Stepwise changes to a nanobody against a molybdopterin synthase sulfur carrier subunit

The target was the molybdopterin synthase sulfur carrier subunit from Verrucomicrobiae.

Target sequence: MTVRVLFFSLLQDVTGETEIEVNLQSDVADLGNLLEQVFQRFPDLREWESKLLLSVDCEYADRETPLSDGCEIALMPPVQGG

Starting nanobody, numbered sequentially along the chain: QVQLVESGGGLVQPGGSLRLSCAASGFTFRLLLINWYRQVPGQGLEWVTSIIGDGAPRYADSVKGRFTVSRDNPKSTVSLQMNSLKPEDTGVYYCMAYVLARPPSEHWGQGTQVTVSS

The two are predicted to dock like this:
Amino acid sequence: MTVRVLFFSLLQDVTGETEIEVNLQSDVADLGNLLEQVFQRFPDLREWESKLLLSVDCEYADRETPLSDGCEIALMPPVQGG
Amino acid sequence: QVQLVESGGGLVQPGGSLRLSCAASGFTFRLLLINWYRQVPGQGLEWVTSIIGDGAPRYADSVKGRFTVSRDNPKSTVSLQMNSLKPEDTGVYYCMAYVLARPPSEHWGQGTQVTVSS
Repeated sequence: MTVRVLFFSLLQDVTGETEIEVNLQSDVADLGNLLEQVFQRFPDLREWESKLLLSVDCEYADRETPLSDGCEIALMPPVQGG
Repeated sequence: QVQLVESGGGLVQPGGSLRLSCAASGFTFRLLLINWYRQVPGQGLEWVTSIIGDGAPRYADSVKGRFTVSRDNPKSTVSLQMNSLKPEDTGVYYCMAYVLARPPSEHWGQGTQVTVSS
């Protein structure tokens, strides 16, 4: 399956991307597996893991949330320093 | 253009309550991921709470148990019920939306003043 990952706010600066496409194996289809691939590609995001807000198709998600082909995952920083 | 308008701020005594409202327009409401932030005097901008879809809200530790955020999709509004207010809660409260568009963006309201003073 293919999914899209959107980066918001300062996460765009950390990754250098506004969005990416990720190909997942059909038997590995939860948000936790996706996040590991994202963190391998963008290691600097890993320090944000416990602080990120995560959504799948505009609904709150967590690491156990199943993914489907063509869904959109949003990574958002809920905590910011001023 | 996405517009966010906060309302409901005011002056209240310690221990009092206020209910803030954030009215959203100019985009599909369910594609707006709504947050509340506050600017406390002498401090930086502080995250207060977030509400995404129909899921359980998240709260900063400083407000857990005292503040409750809720979402009214038919009215395109998010409300923040603030109970047991303390002087430390004084500040300008901002509604902010992450917009699930291409490219992704964020929009801020103009803020509403909350003053907690004896």

All structures and binding changes described here were predicted by computer, and none was measured.

The first trial, p.Pro104Thr in CDR3, was predicted to weaken binding greatly. The binder's proline had rested against target Phe8 and Thr18, whereas the threonine variant could not be placed reliably on the target. Proline offers a nonpolar ring and restrains the backbone, so the loop may have lost both its fit and its shape.

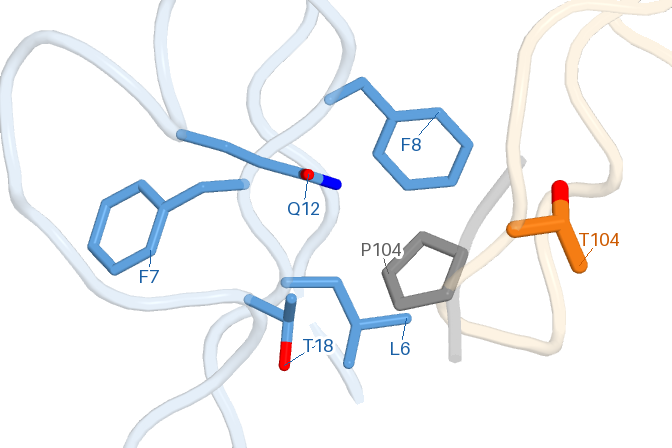
The p.Pro104Thr site near target Phe8 and Thr18, with the old side chain gray, the new one orange and target residues blue. In every panel, a dashed line is a polar contact in that particular model; some don't hold up in repeat predictions, and the text doesn't count them.

Trial 2, p.Arg58Val in CDR2, left predicted binding about the same. The arginine had lain against target Tyr60 and hydrogen-bonded to it, while the shorter valine made no consistent contact. Those interactions apparently contributed little here. The starting design remained the current lead.

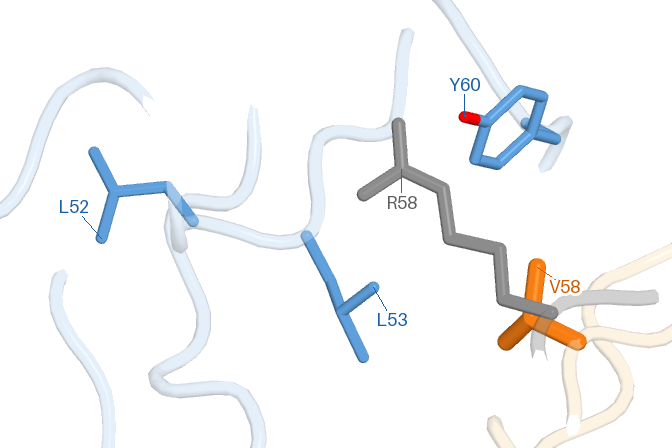
The p.Arg58Val site with target Leu53 and Tyr60.

Trial 3 combined p.Gly53Arg in CDR2 with p.Ser105Pro in CDR3, and predicted binding was weaker. Binder Gly53 had only grazed target Cys58 and Glu59, as Ser105 had target Phe8, yet the variant yielded no dependable complex. A bulky arginine or a backbone-restricting proline could each have disturbed a loop.

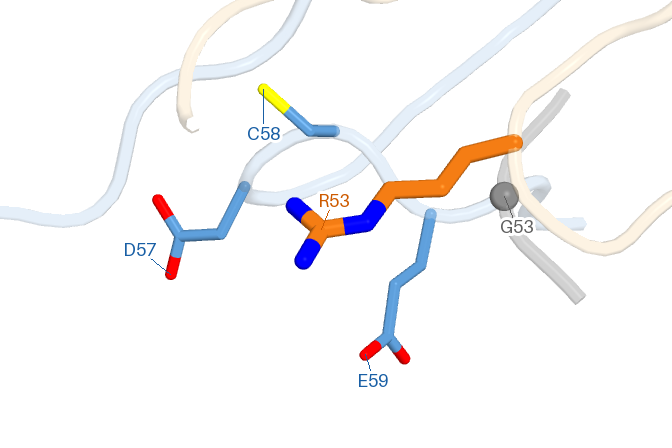
The p.Gly53Arg site beside target Asp57, Cys58 and Glu59.

In trial 4, p.Asp54Glu and p.Gly55Ser, neighbors in CDR2, were predicted to strengthen binding. Binder Glu54 kept the backbone hydrogen bond to target Glu59, and its longer side chain seemed to relieve the close approach of like charges seen with aspartate. Where glycine had scarcely reached the target, Ser55 hydrogen-bonded to Glu59 and the backbone of Tyr60, and packed against that tyrosine. Binder Leu31 loosened from target Cys58. Either change could have supplied the gain, and both entered the current lead.

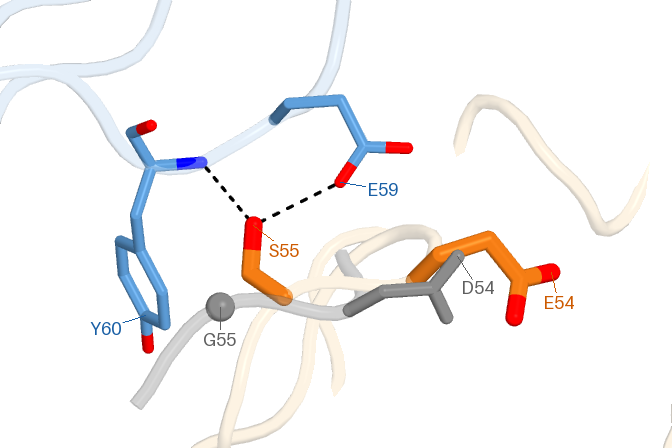
The p.Asp54Glu and p.Gly55Ser sites with target Glu59 and Tyr60.

With p.Gly53Glu alone, in trial 5, predicted binding was much weaker. The binder's glycine had sat at the edge of target Cys58 and Glu59, and its replacement left the binding mode uncertain. Repulsion from Glu59 was possible, but a variant carrying arginine here had also fared poorly. A need for glycine's small size or backbone freedom would fit both results.

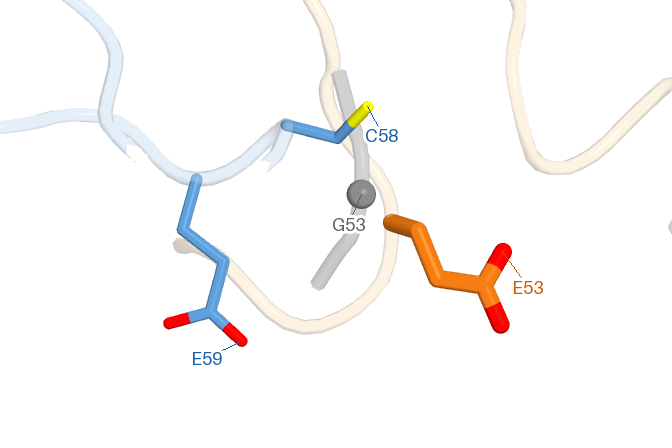
The p.Gly53Glu site next to target Cys58 and Glu59.

Trial 6 paired p.Ser55Val with p.Ala101Ile in CDR3 and was predicted to weaken binding sharply. No convincing complex emerged. Valine lacked the serine's hydroxyl and may have been too bulky beside target Glu59 and Tyr60. Binder Ala101 had made no regular contact, though isoleucine could still have altered its loop.

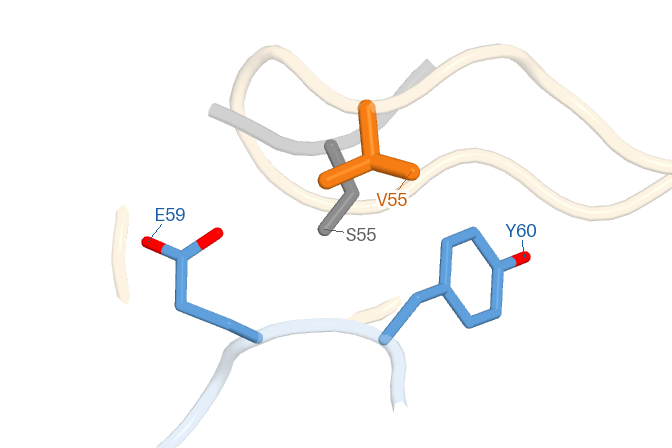
The p.Ser55Val site with target Glu59 and Tyr60.

Predicted binding after p.Ile52Asn, the CDR2 change in trial 7, was weaker. The isoleucine had packed across target Cys58, Glu59 and Tyr60, and asparagine retained only Tyr60. Contacts shifted elsewhere, including a new hydrogen bond from binder Tyr98 to the backbone of target Pro77, but did not compensate. This target loop seemed to prefer a hydrophobic partner at binder position 52.

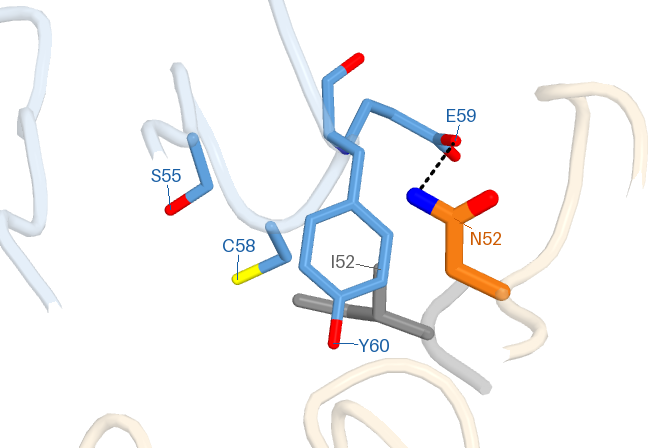
The p.Ile52Asn site facing target Cys58, Glu59 and Tyr60.

Trial 8 introduced p.Leu31Asp and p.Leu33Asn in CDR1, and predicted binding became far weaker. Binder Leu31 had brushed target Cys58 and Leu33 had packed against target Met76, but the variant had no trustworthy placement. Aspartate may have been unwelcome near an acidic surface, or asparagine too polar beside the methionine.

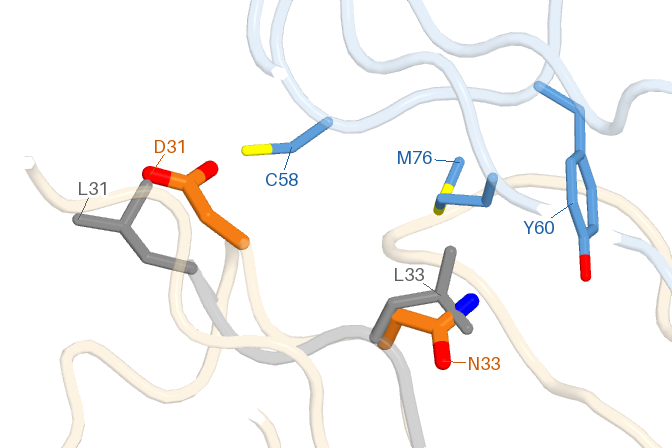
The p.Leu31Asp and p.Leu33Asn variant laid onto the earlier design's pose, with target Cys58, Tyr60 and Met76.

The changes in trial 9, p.Arg58Tyr and p.Tyr98Leu, were predicted to weaken binding substantially. Binder Arg58 had packed against target Leu53 and Tyr60, and Tyr98, in CDR3, against Phe8 and Met76. The new complex was too uncertain to interpret. Since position 58 had already tolerated valine, loss of the aromatic ring at 98 was the likelier cause, though it was not isolated.

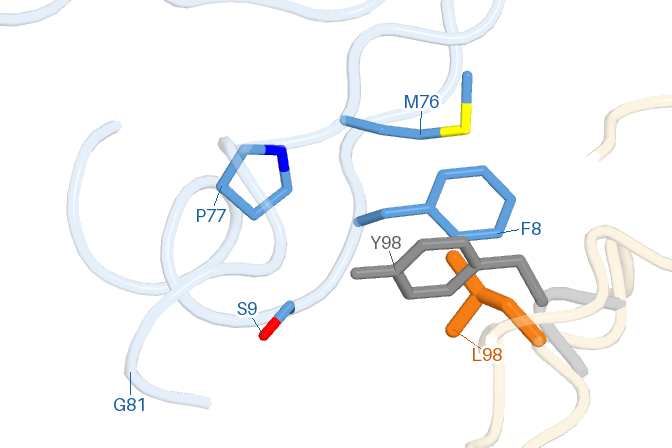
The p.Tyr98Leu site among target Phe8, Met76 and Pro77.

Trial 10 made the single change p.Leu31Arg, and predicted binding was stronger. Leucine had hardly met target Cys58, whereas arginine packed against it and reached a salt bridge with Glu72 on a target strand. A long side chain with a positive tip plausibly suited this spot, covering the cysteine while complementing the acid beyond. This variant became the current lead.

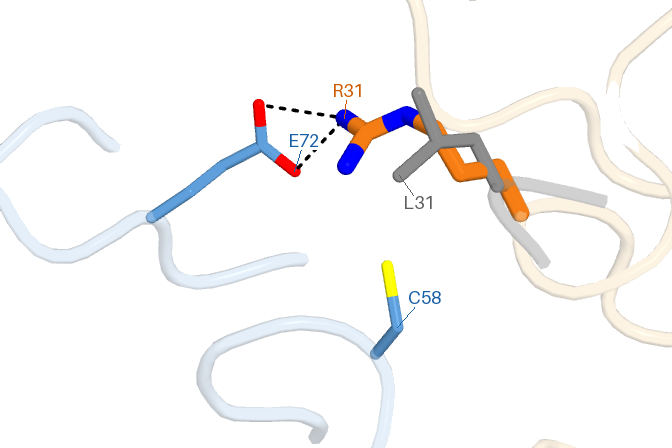
The p.Leu31Arg site with target Cys58 and Glu72.

Together, p.Leu33Ala and p.Arg58Tyr were predicted to strengthen binding in trial 11. Binder Ala33 largely withdrew from target Met76, and Leu100 in CDR3 now packed there, perhaps using the freed space. Tyr58 kept the packing against target Tyr60 and added a hydrogen bond. Binder Ile52 lost its contact with Tyr60, and Pro104 a backbone hydrogen bond to target Gln12. Neither change could be credited alone, and both joined the current lead. Tyrosine at 58 was evidently acceptable, adding to the suspicion on Leu98 in trial 9.

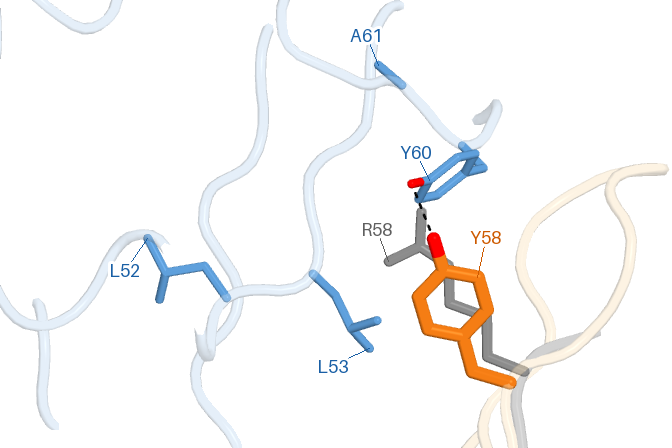
The p.Arg58Tyr site with target Leu53, Tyr60 and Ala61.

In trial 12, p.Arg102Trp in CDR3 made predicted binding much weaker. The arginine had formed a salt bridge with target Glu19, despite lying close to the like charge of target Arg4. Tryptophan instead spread over Arg4, Leu6, Glu72, Ile73 and Ala74, and the whole binder shifted. Binder Arg31 lost Cys58 and Glu72, and Ile52 lost Glu59. New packing around target Leu53 and Ser55 did not make up for this, suggesting that the salt bridge had helped set the binder's orientation.

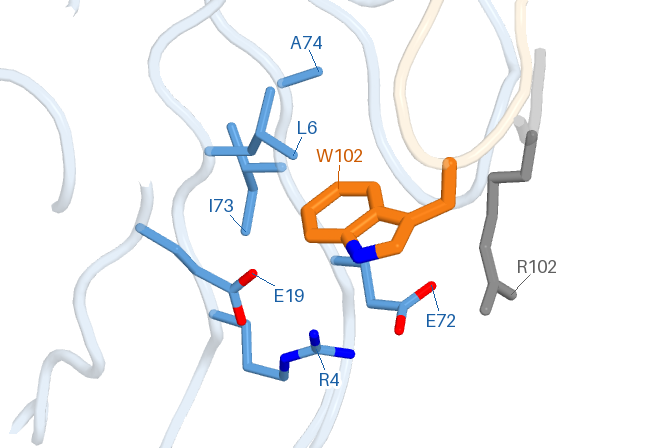
The p.Arg102Trp site, with the old binder laid onto the new pose, near target Arg4, Leu6, Glu19 and Glu72.

Trial 13, p.Tyr58Val with p.Tyr98Arg, was predicted to weaken binding markedly. Binder Val58 gave up the packing and hydrogen bond with target Tyr60. Arg98 preserved the tyrosine's contacts with target Phe8, Met76 and the Pro77 backbone, but placed a charge against nonpolar groups. That mismatch may have mattered, as may the loss at 58, although valine had been harmless there in the starting design.

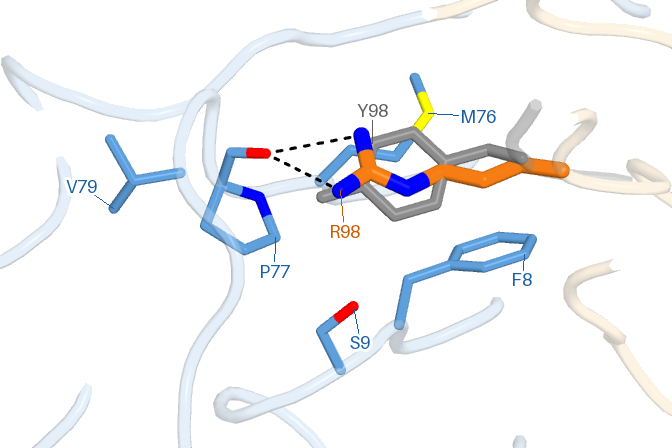
The p.Tyr98Arg site with target Phe8, Met76, Pro77 and Val79.

For trial 14, which combined p.Ser55Gly and p.Tyr58Lys, predicted binding was stronger. Restoring glycine removed the serine's hydrogen bonds to target Glu59 and Tyr60, and lysine packed against Tyr60 without the tyrosine's hydrogen bond. Meanwhile binder Ile52 gained packing on target Tyr60 and Met76. CDR2 may have settled into a better hydrophobic fit, and the lost hydrogen bonds were evidently dispensable. The current lead took both changes.

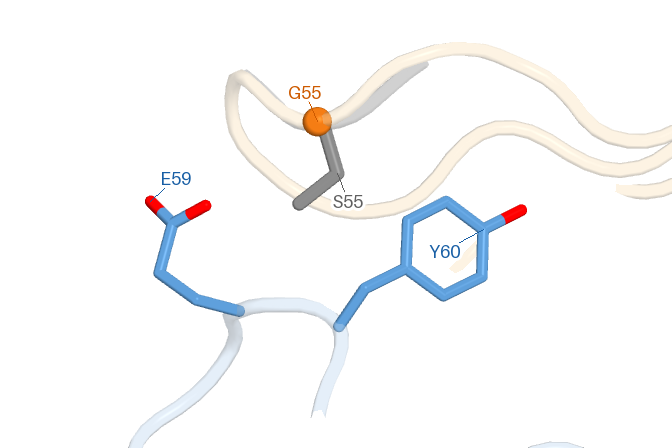
The p.Ser55Gly site beside target Glu59 and Tyr60.

Trial 15 brought p.Arg31Gly and p.Ser105Asn, which were predicted to weaken binding greatly. Glycine surrendered most of the contact with target Cys58, while Asn105 skimmed target Phe8 just as serine had. Binder Ile52 and Leu100 both left target Met76, and Arg102 stopped packing on target Arg4, although Ala33 reached Met76 and CDR2 gained Leu53. Losing the side chain at 31 was the more obvious explanation, but the asparagine could not be excluded.

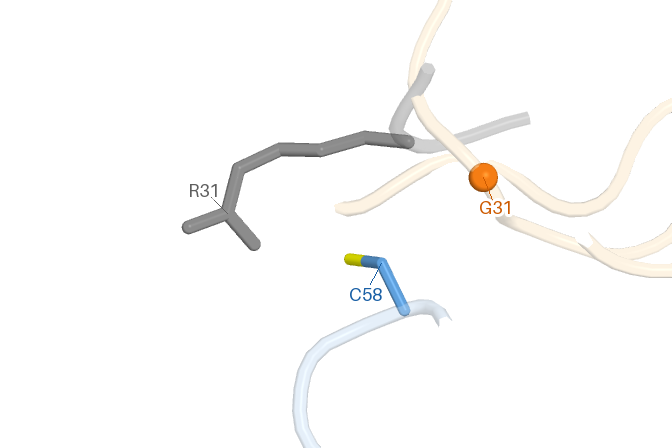
The p.Arg31Gly site near target Cys58, with the old binder laid onto the new pose.

With p.Arg31His and p.Leu100Ile in trial 16, predicted binding was essentially unchanged. Histidine packed against target Cys58 as arginine had; the Glu72 salt bridge was already absent from the current lead. Binder Ile100 kept target Phe8, Cys58 and Met76 and added Ala74, while Ile52 lost Met76. Both sites seemed to accept substitutes that preserved their packing, but neither change was kept.

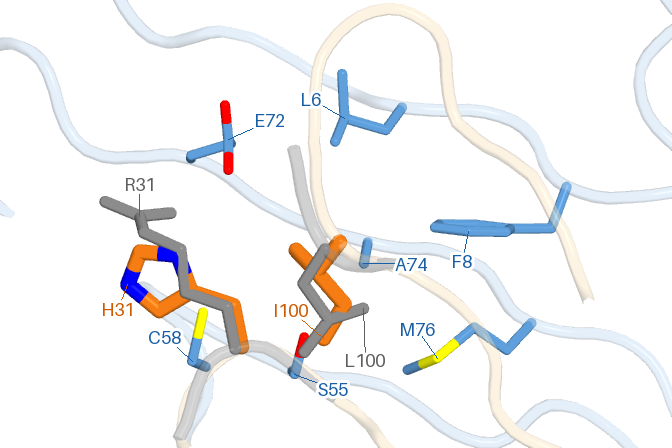
The p.Arg31His and p.Leu100Ile sites with target Phe8, Cys58, Ala74 and Met76.

Trial 17 tested p.Tyr98His alone, and predicted binding was weaker. Histidine still packed against target Phe8 and Met76 and also touched Pro77, but lost the hydrogen bond to that proline's backbone. Tyrosine probably suited the site by combining a broad aromatic face with a hydroxyl at the right distance.

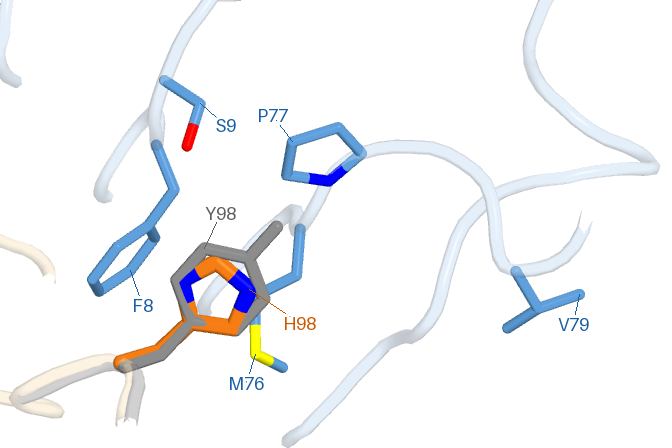
The p.Tyr98His site with target Phe8, Met76 and Pro77.

The CDR2 change p.Ile51Phe, in trial 18, was predicted to weaken binding. Both side chains made only glancing contact with target Tyr60, so the contacts did not explain the result.

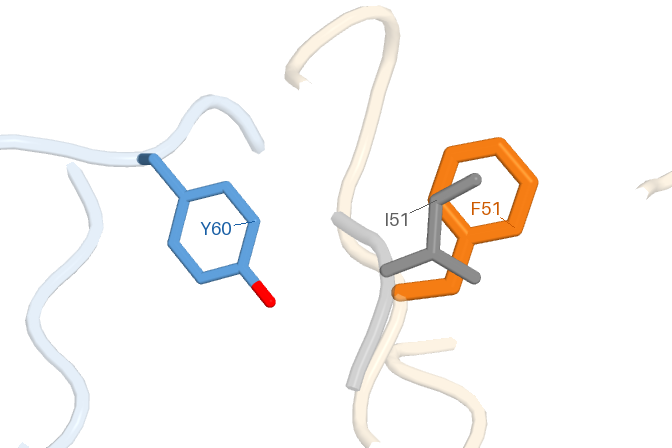
The p.Ile51Phe site near target Tyr60.

In trial 19, p.Ser50Met in CDR2 accompanied p.Tyr98Arg, and predicted binding was weaker. Binder Met50 retained the backbone hydrogen bond to target Tyr60 and added packing on Leu53 and Tyr60, and Ile52 also gained contacts. However, Arg98 lacked the hydrogen bond to target Pro77, and binder Leu100 lost target Met76. The methionine's own effect remained unknown, while the result matched every other variant that replaced Tyr98.

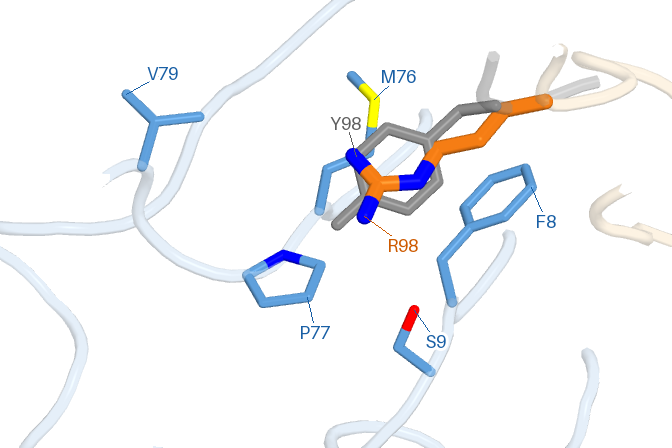
The p.Tyr98Arg site among target Phe8, Met76, Pro77 and Val79.

The best design overall came from trial 14, with a confidently modelled interface and much stronger predicted binding than the start. It carried p.Leu31Arg, p.Leu33Ala, p.Asp54Glu and p.Arg58Lys, position 55 having returned to glycine.

Final sequence: QVQLVESGGGLVQPGGSLRLSCAASGFTFRRLAINWYRQVPGQGLEWVTSIIGEGAPKYADSVKGRFTVSRDNPKSTVSLQMNSLKPEDTGVYYCMAYVLARPPSEHWGQGTQVTVSS

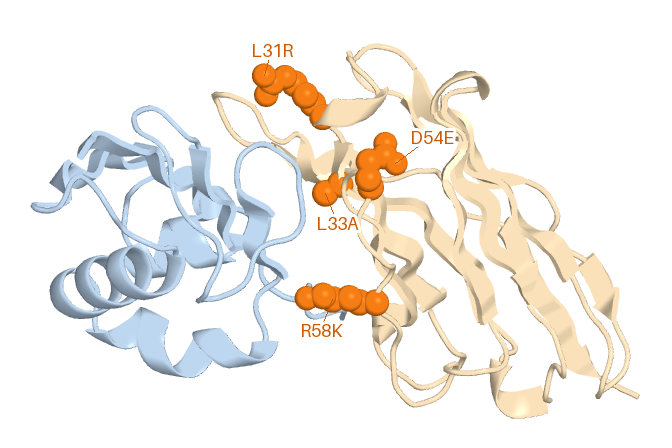
The final complex, with the target pale blue, the binder pale orange and side chains that differ from the start as orange spheres.

Overall, the predictions favored a binder that covered the target's nonpolar patch around Phe8 and Met76 with CDR3. That called for tyrosine at binder position 98, also reaching the Pro77 backbone, a branched hydrophobe at 100 and proline at 104. Arginine at 102 paired with target Glu19, and the framework residues Tyr37 and Trp108 met target Val79, though these two were never varied.

Along the target loop from Cys58 to Tyr60, the predictions favored hydrophobic Ile52 and glycine at 53, with backbone hydrogen bonds at binder positions 50 and 54. Position 31 did best with a side chain able to pack on Cys58, such as arginine or histidine. Alanine at 33, glutamate at 54 and glycine or serine at 55 appeared in improved designs, though only in paired changes, and position 58 was comparatively permissive. The changes to avoid were large charged residues at 53, a polar residue at 52, phenylalanine at 51, tryptophan at 102, and replacement of Tyr98 or Pro104. Extra contacts did not reliably strengthen predicted binding, particularly when they came with the loss of established ones.